Interviewer: How does a small protein grip a patch of nonpolar side chains with charged residues around its rim? That is the problem posed by this site on a CoA-binding protein from Bacteroidota.

The target sequence: MERPTLVLGASTDPSRYAHRAAERLLDKGHPVLLIGKRAGEQGGAPIRTSIPAEAVVDTVTLYINPLDQEQWHDRILKLSPRRIIFNPGTEHAAFAQRAADQGIEVVHGCTLVMLATDQY

The starting minibinder, 79 residues long: MKRFSKRVRERAERIARRYLSNPKARDTARKVFEEFNEMPEMDERSFRNAMRPALRRFLGDARLRRTVDALAELMRERQ

Predicted complex (target, then binder):
């Protein structure tokens, strides 16, 4: 089943976990929306610096620290994804509560592990 | 930050055989370990948050806690 996924923290640097996650999402057949600090490209998908107004995603997976993440919170809630994944180091209690209050599934886990173990 | 040693991997297999009779559960635990072997910066809390959901469908709550505790203890043996 395809799960269109917004990767927040996308980068062309292959040493980054976000880069590896985007690669594995594509390998597993999930459409990606790559949002990062700098424009670029990965696996045929553009890396954008803002979320397109018309974007629709199933899952948002977070790869930026909680402080840098805050500017994105209102926009992510407006997307109203089915699920938000807080990867290690990205936890933000207040945002997780806002998401849960809106009916969004909050996952504190690891996207790479979820993909490897068929939990995505 | 280092990969799991041979000794730690052997202990992980022994714990998995002791606590997980279902072959699918053992395979799932192995996959979690292999992912963490490639993520040396991840800590014990991250490992628990990954392992518990992965094994949840195979075990009741008490056995799940004991199994995850035993496997997560091995994270302390990474250097």

Designer: All the structures here are models, and the effects on binding are computed from them rather than measured. At the start, the binder's second and third helices lie against the target helix bearing Val113, while the loop between them reaches target Tyr17 and Pro88. Each step swaps binder residues in the template, meaning the best design so far.

Interviewer: We begin with p.Lys31Phe and p.Ala54Val. Lys31, in helix 2, grazes target Ala116 and Thr117, and Ala54, in helix 3, has a backbone hydrogen bond with target Gln119. What happens?

Designer: Predicted binding is far weaker. The binder cannot be placed reliably, so contacts offer no explanation, and either swap could be responsible.

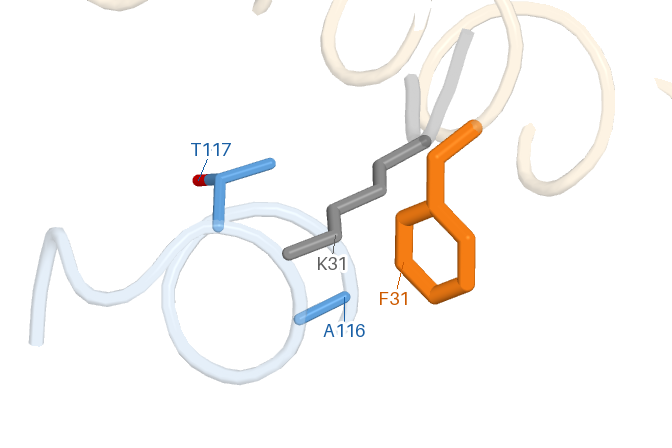
The swap p.Lys31Phe near target Ala116 and Thr117, with the old side chain gray, the new one orange and target residues blue. These views use one predicted model apiece and draw its polar contacts as dashes; the text follows the consensus of the predictions, so the two can differ.

Interviewer: What about p.Val32Lys and p.Glu35Met in helix 2? Both original residues rest on target Val113, and Glu35 also meets target Ala116 and forms a salt bridge with Arg24.

Designer: The pair ranks far worse, with no dependable binding arrangement. Burying lysine's charge against a nonpolar valine is a plausible cost, though its effect is not isolated.

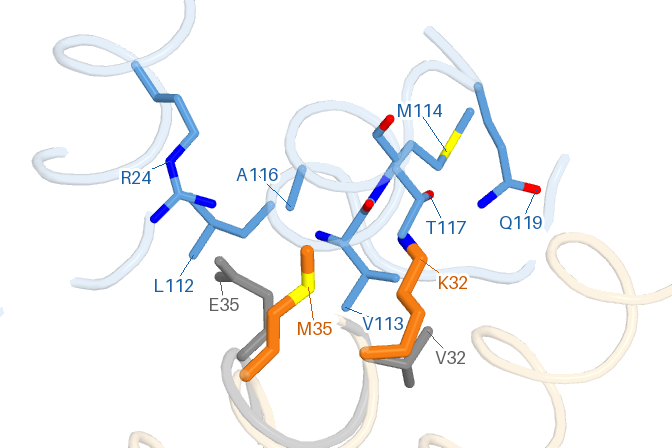
The swaps p.Val32Lys and p.Glu35Met, laid onto the earlier pose, near target Arg24, Val113 and Ala116.

Interviewer: In helix 3, Asn49 brushes target His108 and Gly109, and Ala50 sits against target Val113. How do p.Asn49Asp and p.Ala50Ile fare?

Designer: They are predicted to weaken binding. Ile50 covers target Gly109, Cys110 and Val113, but Asp49 has no lasting contact, and binder Phe36 loses its packing against target Val113. The new charge or local crowding may outweigh the added coverage.

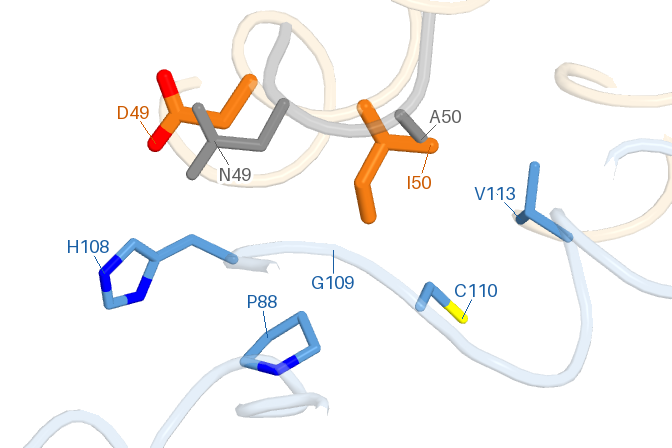
The swaps p.Asn49Asp and p.Ala50Ile near target His108, Gly109, Cys110 and Val113.

Interviewer: Next come p.Lys31Arg, p.Glu35Arg and p.Glu41Arg. Lys31 makes only light contact, Glu35 pairs with target Arg24, and Glu41, in the loop, skims target Tyr17.

Designer: This ranks far worse, and no trustworthy pose emerges. Arg35 would turn an attraction to target Arg24 into repulsion, which makes it my suspect among the three.

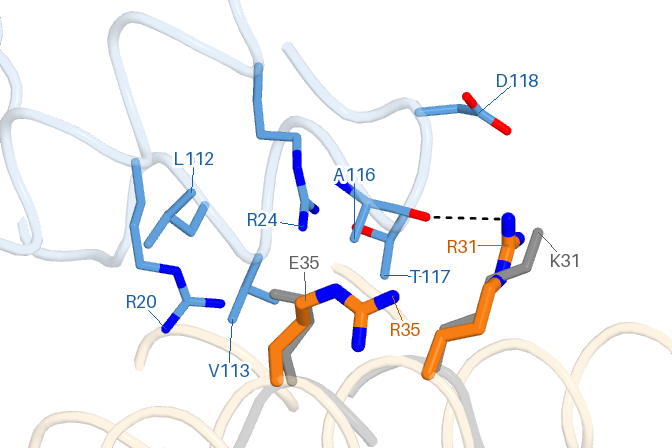
The swaps p.Lys31Arg and p.Glu35Arg near target Arg20, Arg24 and Asp118.

Interviewer: And p.Val32Thr with p.Glu41Arg, changing the valine on target Val113 and the glutamate beside target Tyr17?

Designer: Predicted binding is weaker. Both positions keep their contacts, so the cause is unclear. Threonine resembles valine in shape, but its hydroxyl may be poorly suited to a nonpolar neighbor.

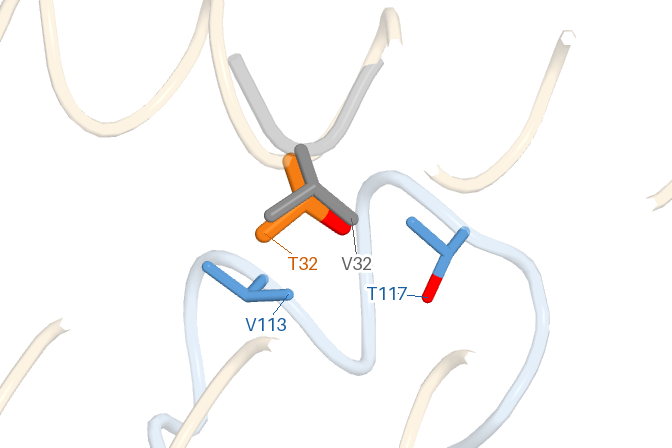
The swap p.Val32Thr near target Val113 and Thr117.

Interviewer: Take p.Met42Tyr and p.Pro53His. The loop's Met42 lies against target Tyr17 and Pro88, while Pro53, in helix 3, hardly reaches target Gln119.

Designer: The pair ranks better and becomes the template. Tyr42 keeps both partners and adds target Cys110, and His53 settles against target Val107 and Met114. Binder Met39 and Glu41 also gain packing against target Leu112 and Tyr17, respectively. Both rings probably help cover nonpolar surface, though their shares are unknown.

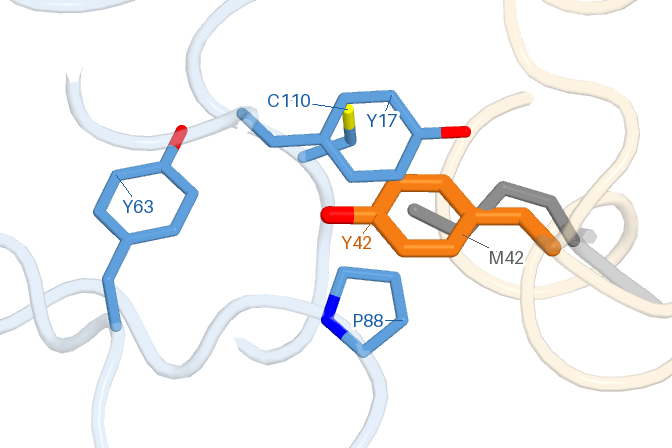
The swap p.Met42Tyr among target Tyr17, Tyr63, Pro88 and Cys110.

Interviewer: What of p.Arg11Lys in helix 1 and p.Glu73Ala in helix 4? Neither original residue touches the target consistently.

Designer: Predicted binding is essentially unchanged, and the template stays. The replacements also remain out of contact, which probably explains it.

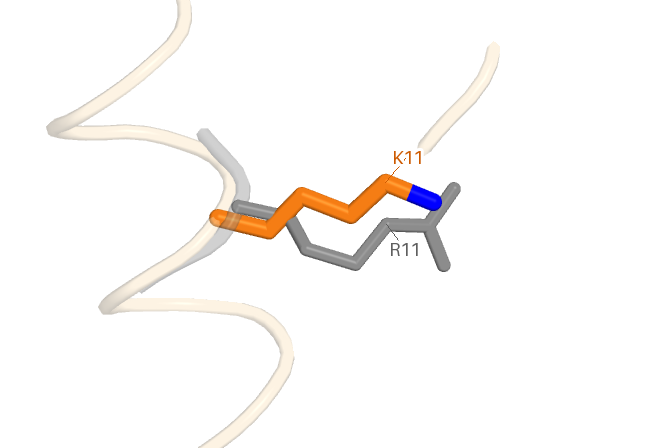
The swap p.Arg11Lys, with no target residue close enough to draw.

Interviewer: Now p.Val8Thr, p.Glu38Lys and p.Ser46Ala. Val8, in helix 1, is off the interface. Glu38, in helix 2, has a backbone hydrogen bond with target Arg20, and Ser46, in helix 3, meets target Pro88.

Designer: Together they rank far worse. Thr8 stays clear and Ala46 keeps its partner, but Lys38 lies near target Arg24, positive against positive. That repulsion may unsettle the binder's loop, where Met39 loses target Cys110 and Leu112, and Glu41 loses a hydrogen bond to target Tyr17.

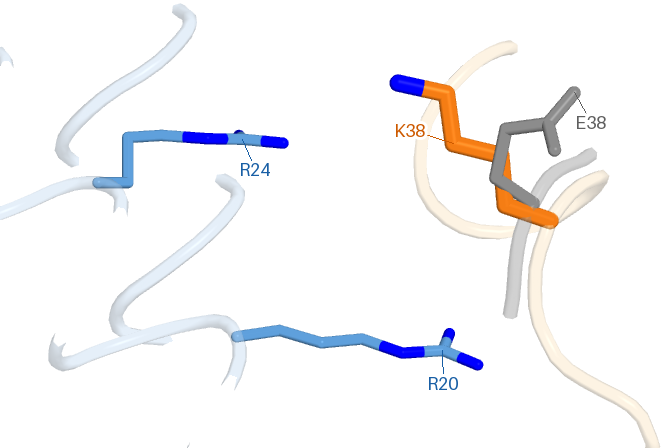
The swap p.Glu38Lys near target Arg20 and Arg24.

Interviewer: How about p.Leu20Ile in a loop and p.Ala62Arg in helix 4, two positions without persistent target contact?

Designer: They are predicted to weaken binding. Neither new residue engages the target, so the contacts leave this unexplained.

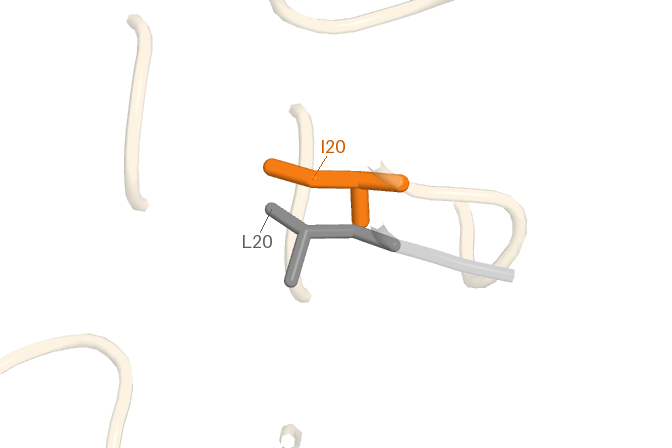
The swap p.Leu20Ile, with no target residue near enough to show.

Interviewer: Consider p.Glu35Arg, p.Glu38Gln and p.Arg52Thr. The glutamates engage target Arg24 and Arg20, and Arg52, in helix 3, grazes target His108.

Designer: Predicted binding is far weaker. The binder shifts, with Arg35 against target Tyr17 and Cys110, and Gln38 hydrogen bonding to that tyrosine. Binder Met39 loses both of those partners, and Phe36 moves from target Val113 to Pro88. Positive charge at 35 may be incompatible with the original seating.

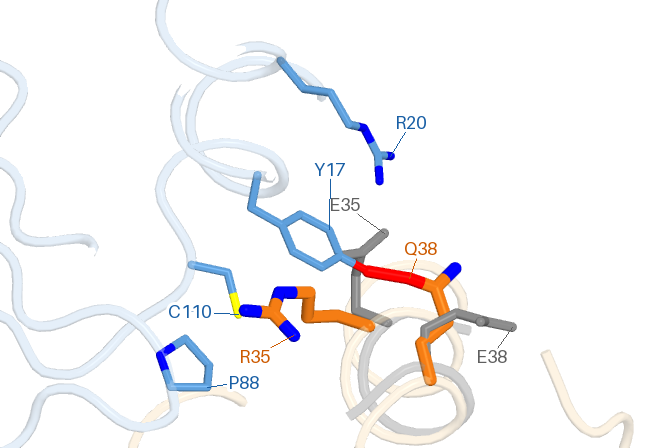
The swaps p.Glu35Arg and p.Glu38Gln near target Tyr17, Arg20 and Cys110, with the old binder laid onto the new pose.

Interviewer: What happens with p.Val32Ala and p.Ala50Ile, where both old residues press on target Val113?

Designer: Predicted binding is stronger, and both enter the template. Ile50 again spans target Gly109, Cys110 and Val113, while Ala32 only brushes target Val113 and Thr117. Binder Glu35 gains target Leu112, although Phe36 again loses its packing. Since isoleucine ranks worse alongside Asp49, either that aspartate is costly or the smaller Ala32 may make room.

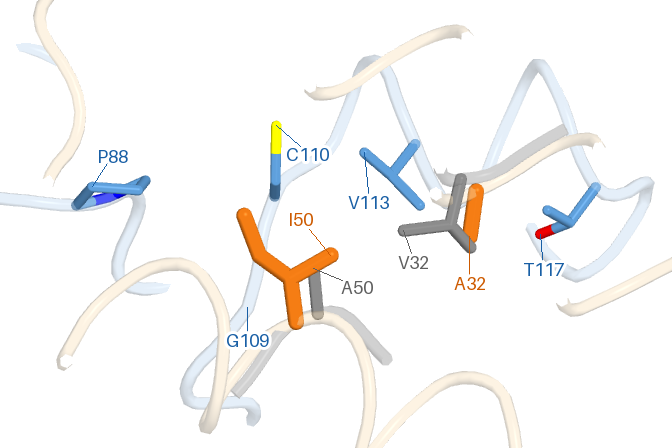
The swaps p.Val32Ala and p.Ala50Ile around target Gly109, Cys110 and Val113.

Interviewer: Then p.Lys31Tyr, p.Glu35Gln and p.Tyr42Val? Lys31 skims target Ala116, Thr117 and Asp118, Glu35 bridges to target Arg24, and Tyr42 covers target Tyr17 and Pro88.

Designer: That ranks far worse. Tyr31 makes little contact, Gln35 lacks the salt bridge, and Val42 reaches only target Pro88. Binder positions 35 and 39 also lose target Leu112. Valine is probably too short to replace the ring.

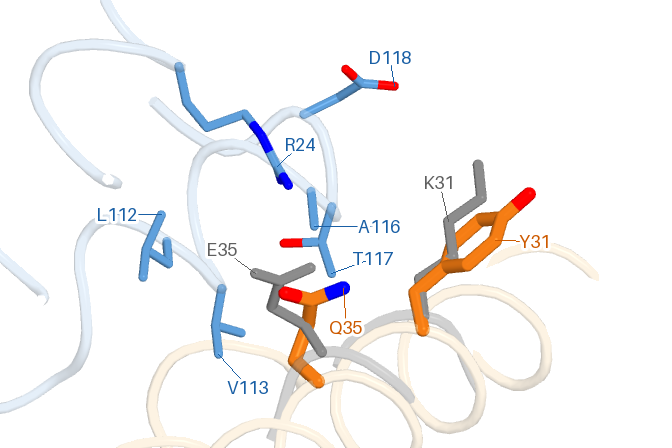
The swaps p.Lys31Tyr and p.Glu35Gln near target Arg24, Ala116 and Thr117.

Interviewer: Another step pairs p.Tyr42His with p.Arg56Ser. Tyr42 spans target Tyr17 and Pro88, and Arg56, in helix 3, has a salt bridge with target Glu105.

Designer: It is predicted to weaken binding greatly. Neither replacement holds onto the target, and contacts around the loop rearrange. The smaller, more polar histidine seems a poor substitute for tyrosine, though the missing bridge may contribute.

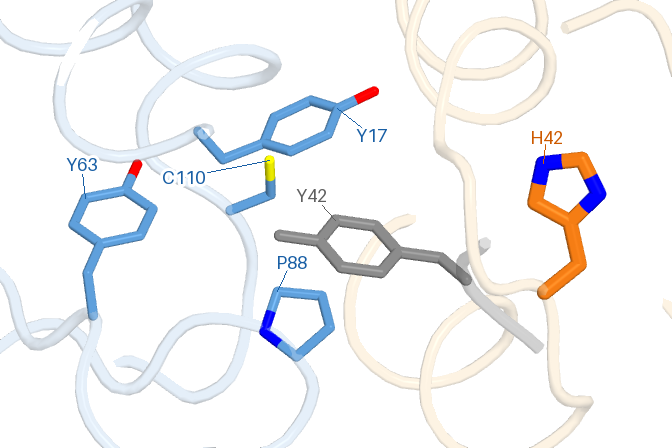
The swap p.Tyr42His among target Tyr17, Tyr63, Pro88 and Cys110.

Interviewer: What about p.Leu20Ile, p.Lys31Arg and p.Ser46Ala? Leu20 is off the interface, Lys31 just reaches target Ala116 through Asp118, and Ser46 touches target Pro88.

Designer: These rank better, and all three join the template. Arg31 lies against target Thr117 and forms a salt bridge with Asp118. Ile20 stays clear, Ala46 keeps its contact, and binder Glu41 gains a backbone hydrogen bond with target Tyr17. Arginine's long reach and broad charged tip are the likeliest help, but no variant isolates it.

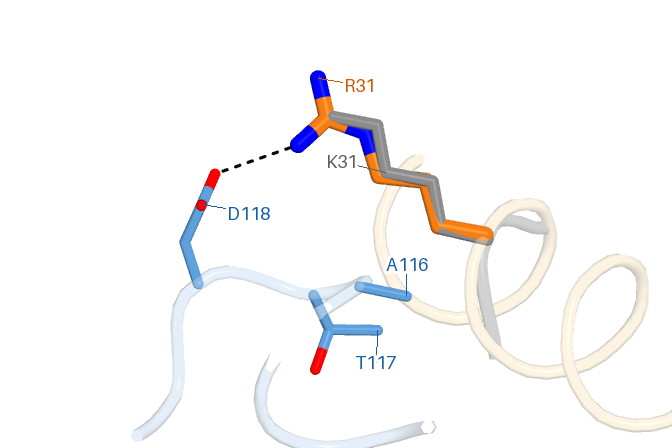
The swap p.Lys31Arg near target Ala116, Thr117 and Asp118.

Interviewer: Next are p.Phe36Asp, p.Glu38Gln and p.Arg56Tyr. Phe36, in helix 2, now only grazes target Val113, while Glu38 bonds with target Arg20 and Arg56 with target Glu105.

Designer: Predicted binding is far weaker, and the binder's placement is uncertain. Aspartate may be costly in nonpolar surroundings, or phenylalanine may support the binder's own fold, but both ideas are conjecture.

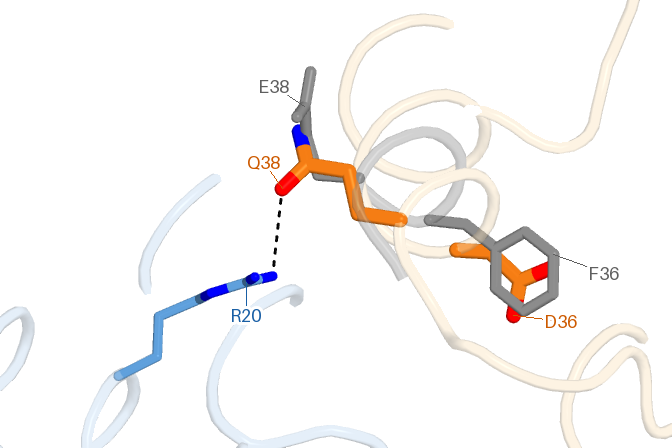
The swaps p.Phe36Asp and p.Glu38Gln, shown with target Arg20.

Interviewer: And p.Tyr42Ser with p.His53Gln? One ring covers target Tyr17 and Pro88, the other target Val107 and Met114.

Designer: The variant ranks far worse. Ser42 scarcely reaches target Pro88, Gln53 keeps only target Val107, and binder Glu38 and Glu41 lose their backbone hydrogen bonds. Removing both rings probably uncovers nonpolar surface and loosens the loop.

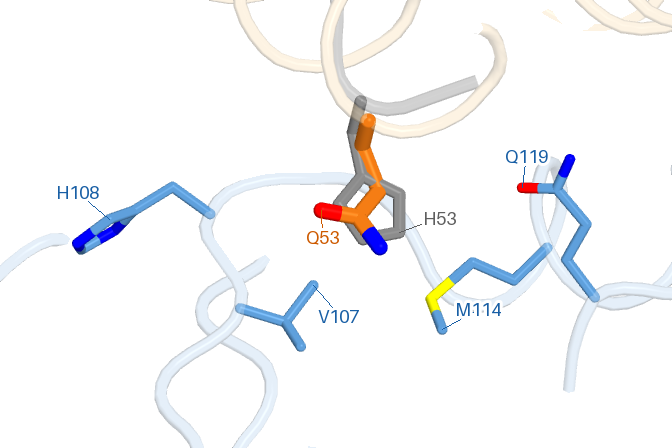
The swap p.His53Gln near target Val107 and Met114.

Interviewer: How do p.Glu35Gln, p.Arg45Gln and p.Asn49Met fare? Glu35 pairs with target Arg24, Arg45 in helix 3 has no regular partner, and Asn49 brushes target Glu91 and His108.

Designer: They rank about level, so the template stays. Gln35 keeps its packing against target Leu112, Val113 and Ala116, and Met49 covers target Pro88, His108 and Gly109. The salt bridges from binder positions 35 and 56 disappear. New packing may offset them, or they may contribute only modestly.

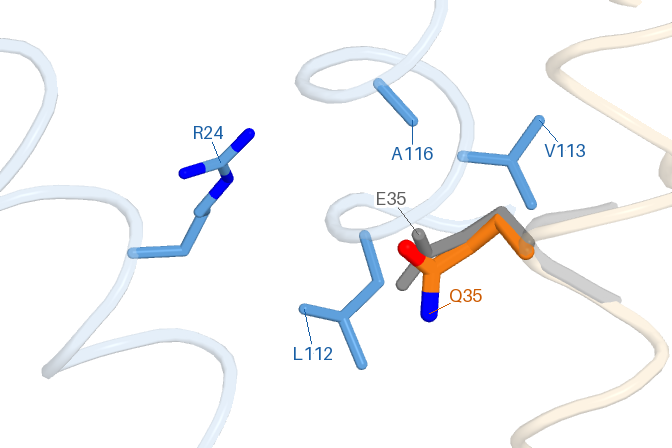
The swap p.Glu35Gln near target Arg24, Leu112, Val113 and Ala116.

Interviewer: What of p.Met39Tyr and p.Tyr42Thr in the loop? Met39 nestles among target Tyr17, Cys110 and Leu112, and Tyr42 lies on target Tyr17 and Pro88.

Designer: Predicted binding is far weaker. Tyr39 loses target Cys110, Thr42 only skims target Pro88, and the backbone hydrogen bonds of binder Glu38 and Glu41 vanish again. A ring at 39 apparently cannot make up for one removed at 42.

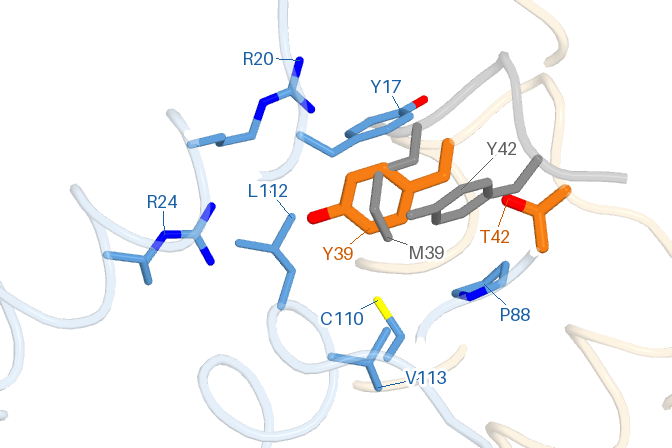
The swaps p.Met39Tyr and p.Tyr42Thr near target Tyr17, Pro88, Cys110 and Leu112.

Interviewer: Which design comes out best overall?

Designer: The template carrying p.Leu20Ile, p.Lys31Arg, p.Val32Ala, p.Met42Tyr, p.Ser46Ala, p.Ala50Ile and p.Pro53His. It ranks far better than the start, and its interface is predicted with confidence.

Its sequence: MKRFSKRVRERAERIARRYISNPKARDTARRAFEEFNEMPEYDERAFRNIMRHALRRFLGDARLRRTVDALAELMRERQ

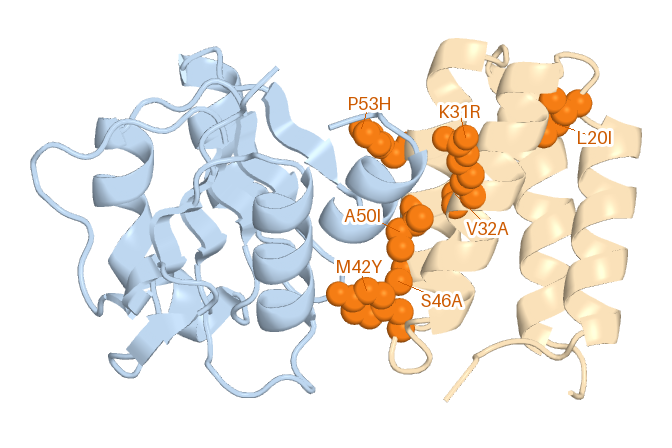
The final complex, with the target pale blue, the binder pale orange and side chains that differ from the start as orange spheres.

Interviewer: So what does this target want from a binder?

Designer: The predictions favor close packing across the center: flexible Met39 and aromatic Tyr42 over target Tyr17 and its surroundings, nonpolar Ile50 on target Val113 in company with small Ala32, and the His53 ring on target Val107 and Met114. Small Thr28 and Ala46 meet target Thr117 and Pro88.

At the rim they favor complementary charges, with binder Arg31, Glu35 and Arg56 facing target Asp118, Arg24 and Glu105, although the latter two bridges can be lost in a variant with extra packing. Backbone hydrogen bonds at binder positions 38, 41 and 54 complete the interface.

They argue against positive charge at binder positions 35 and 38, polar or charged residues at 32 and 36, and smaller replacements for Tyr42. Because every step combines swaps, the repeated patterns at 35 and 42 are the best supported of those warnings.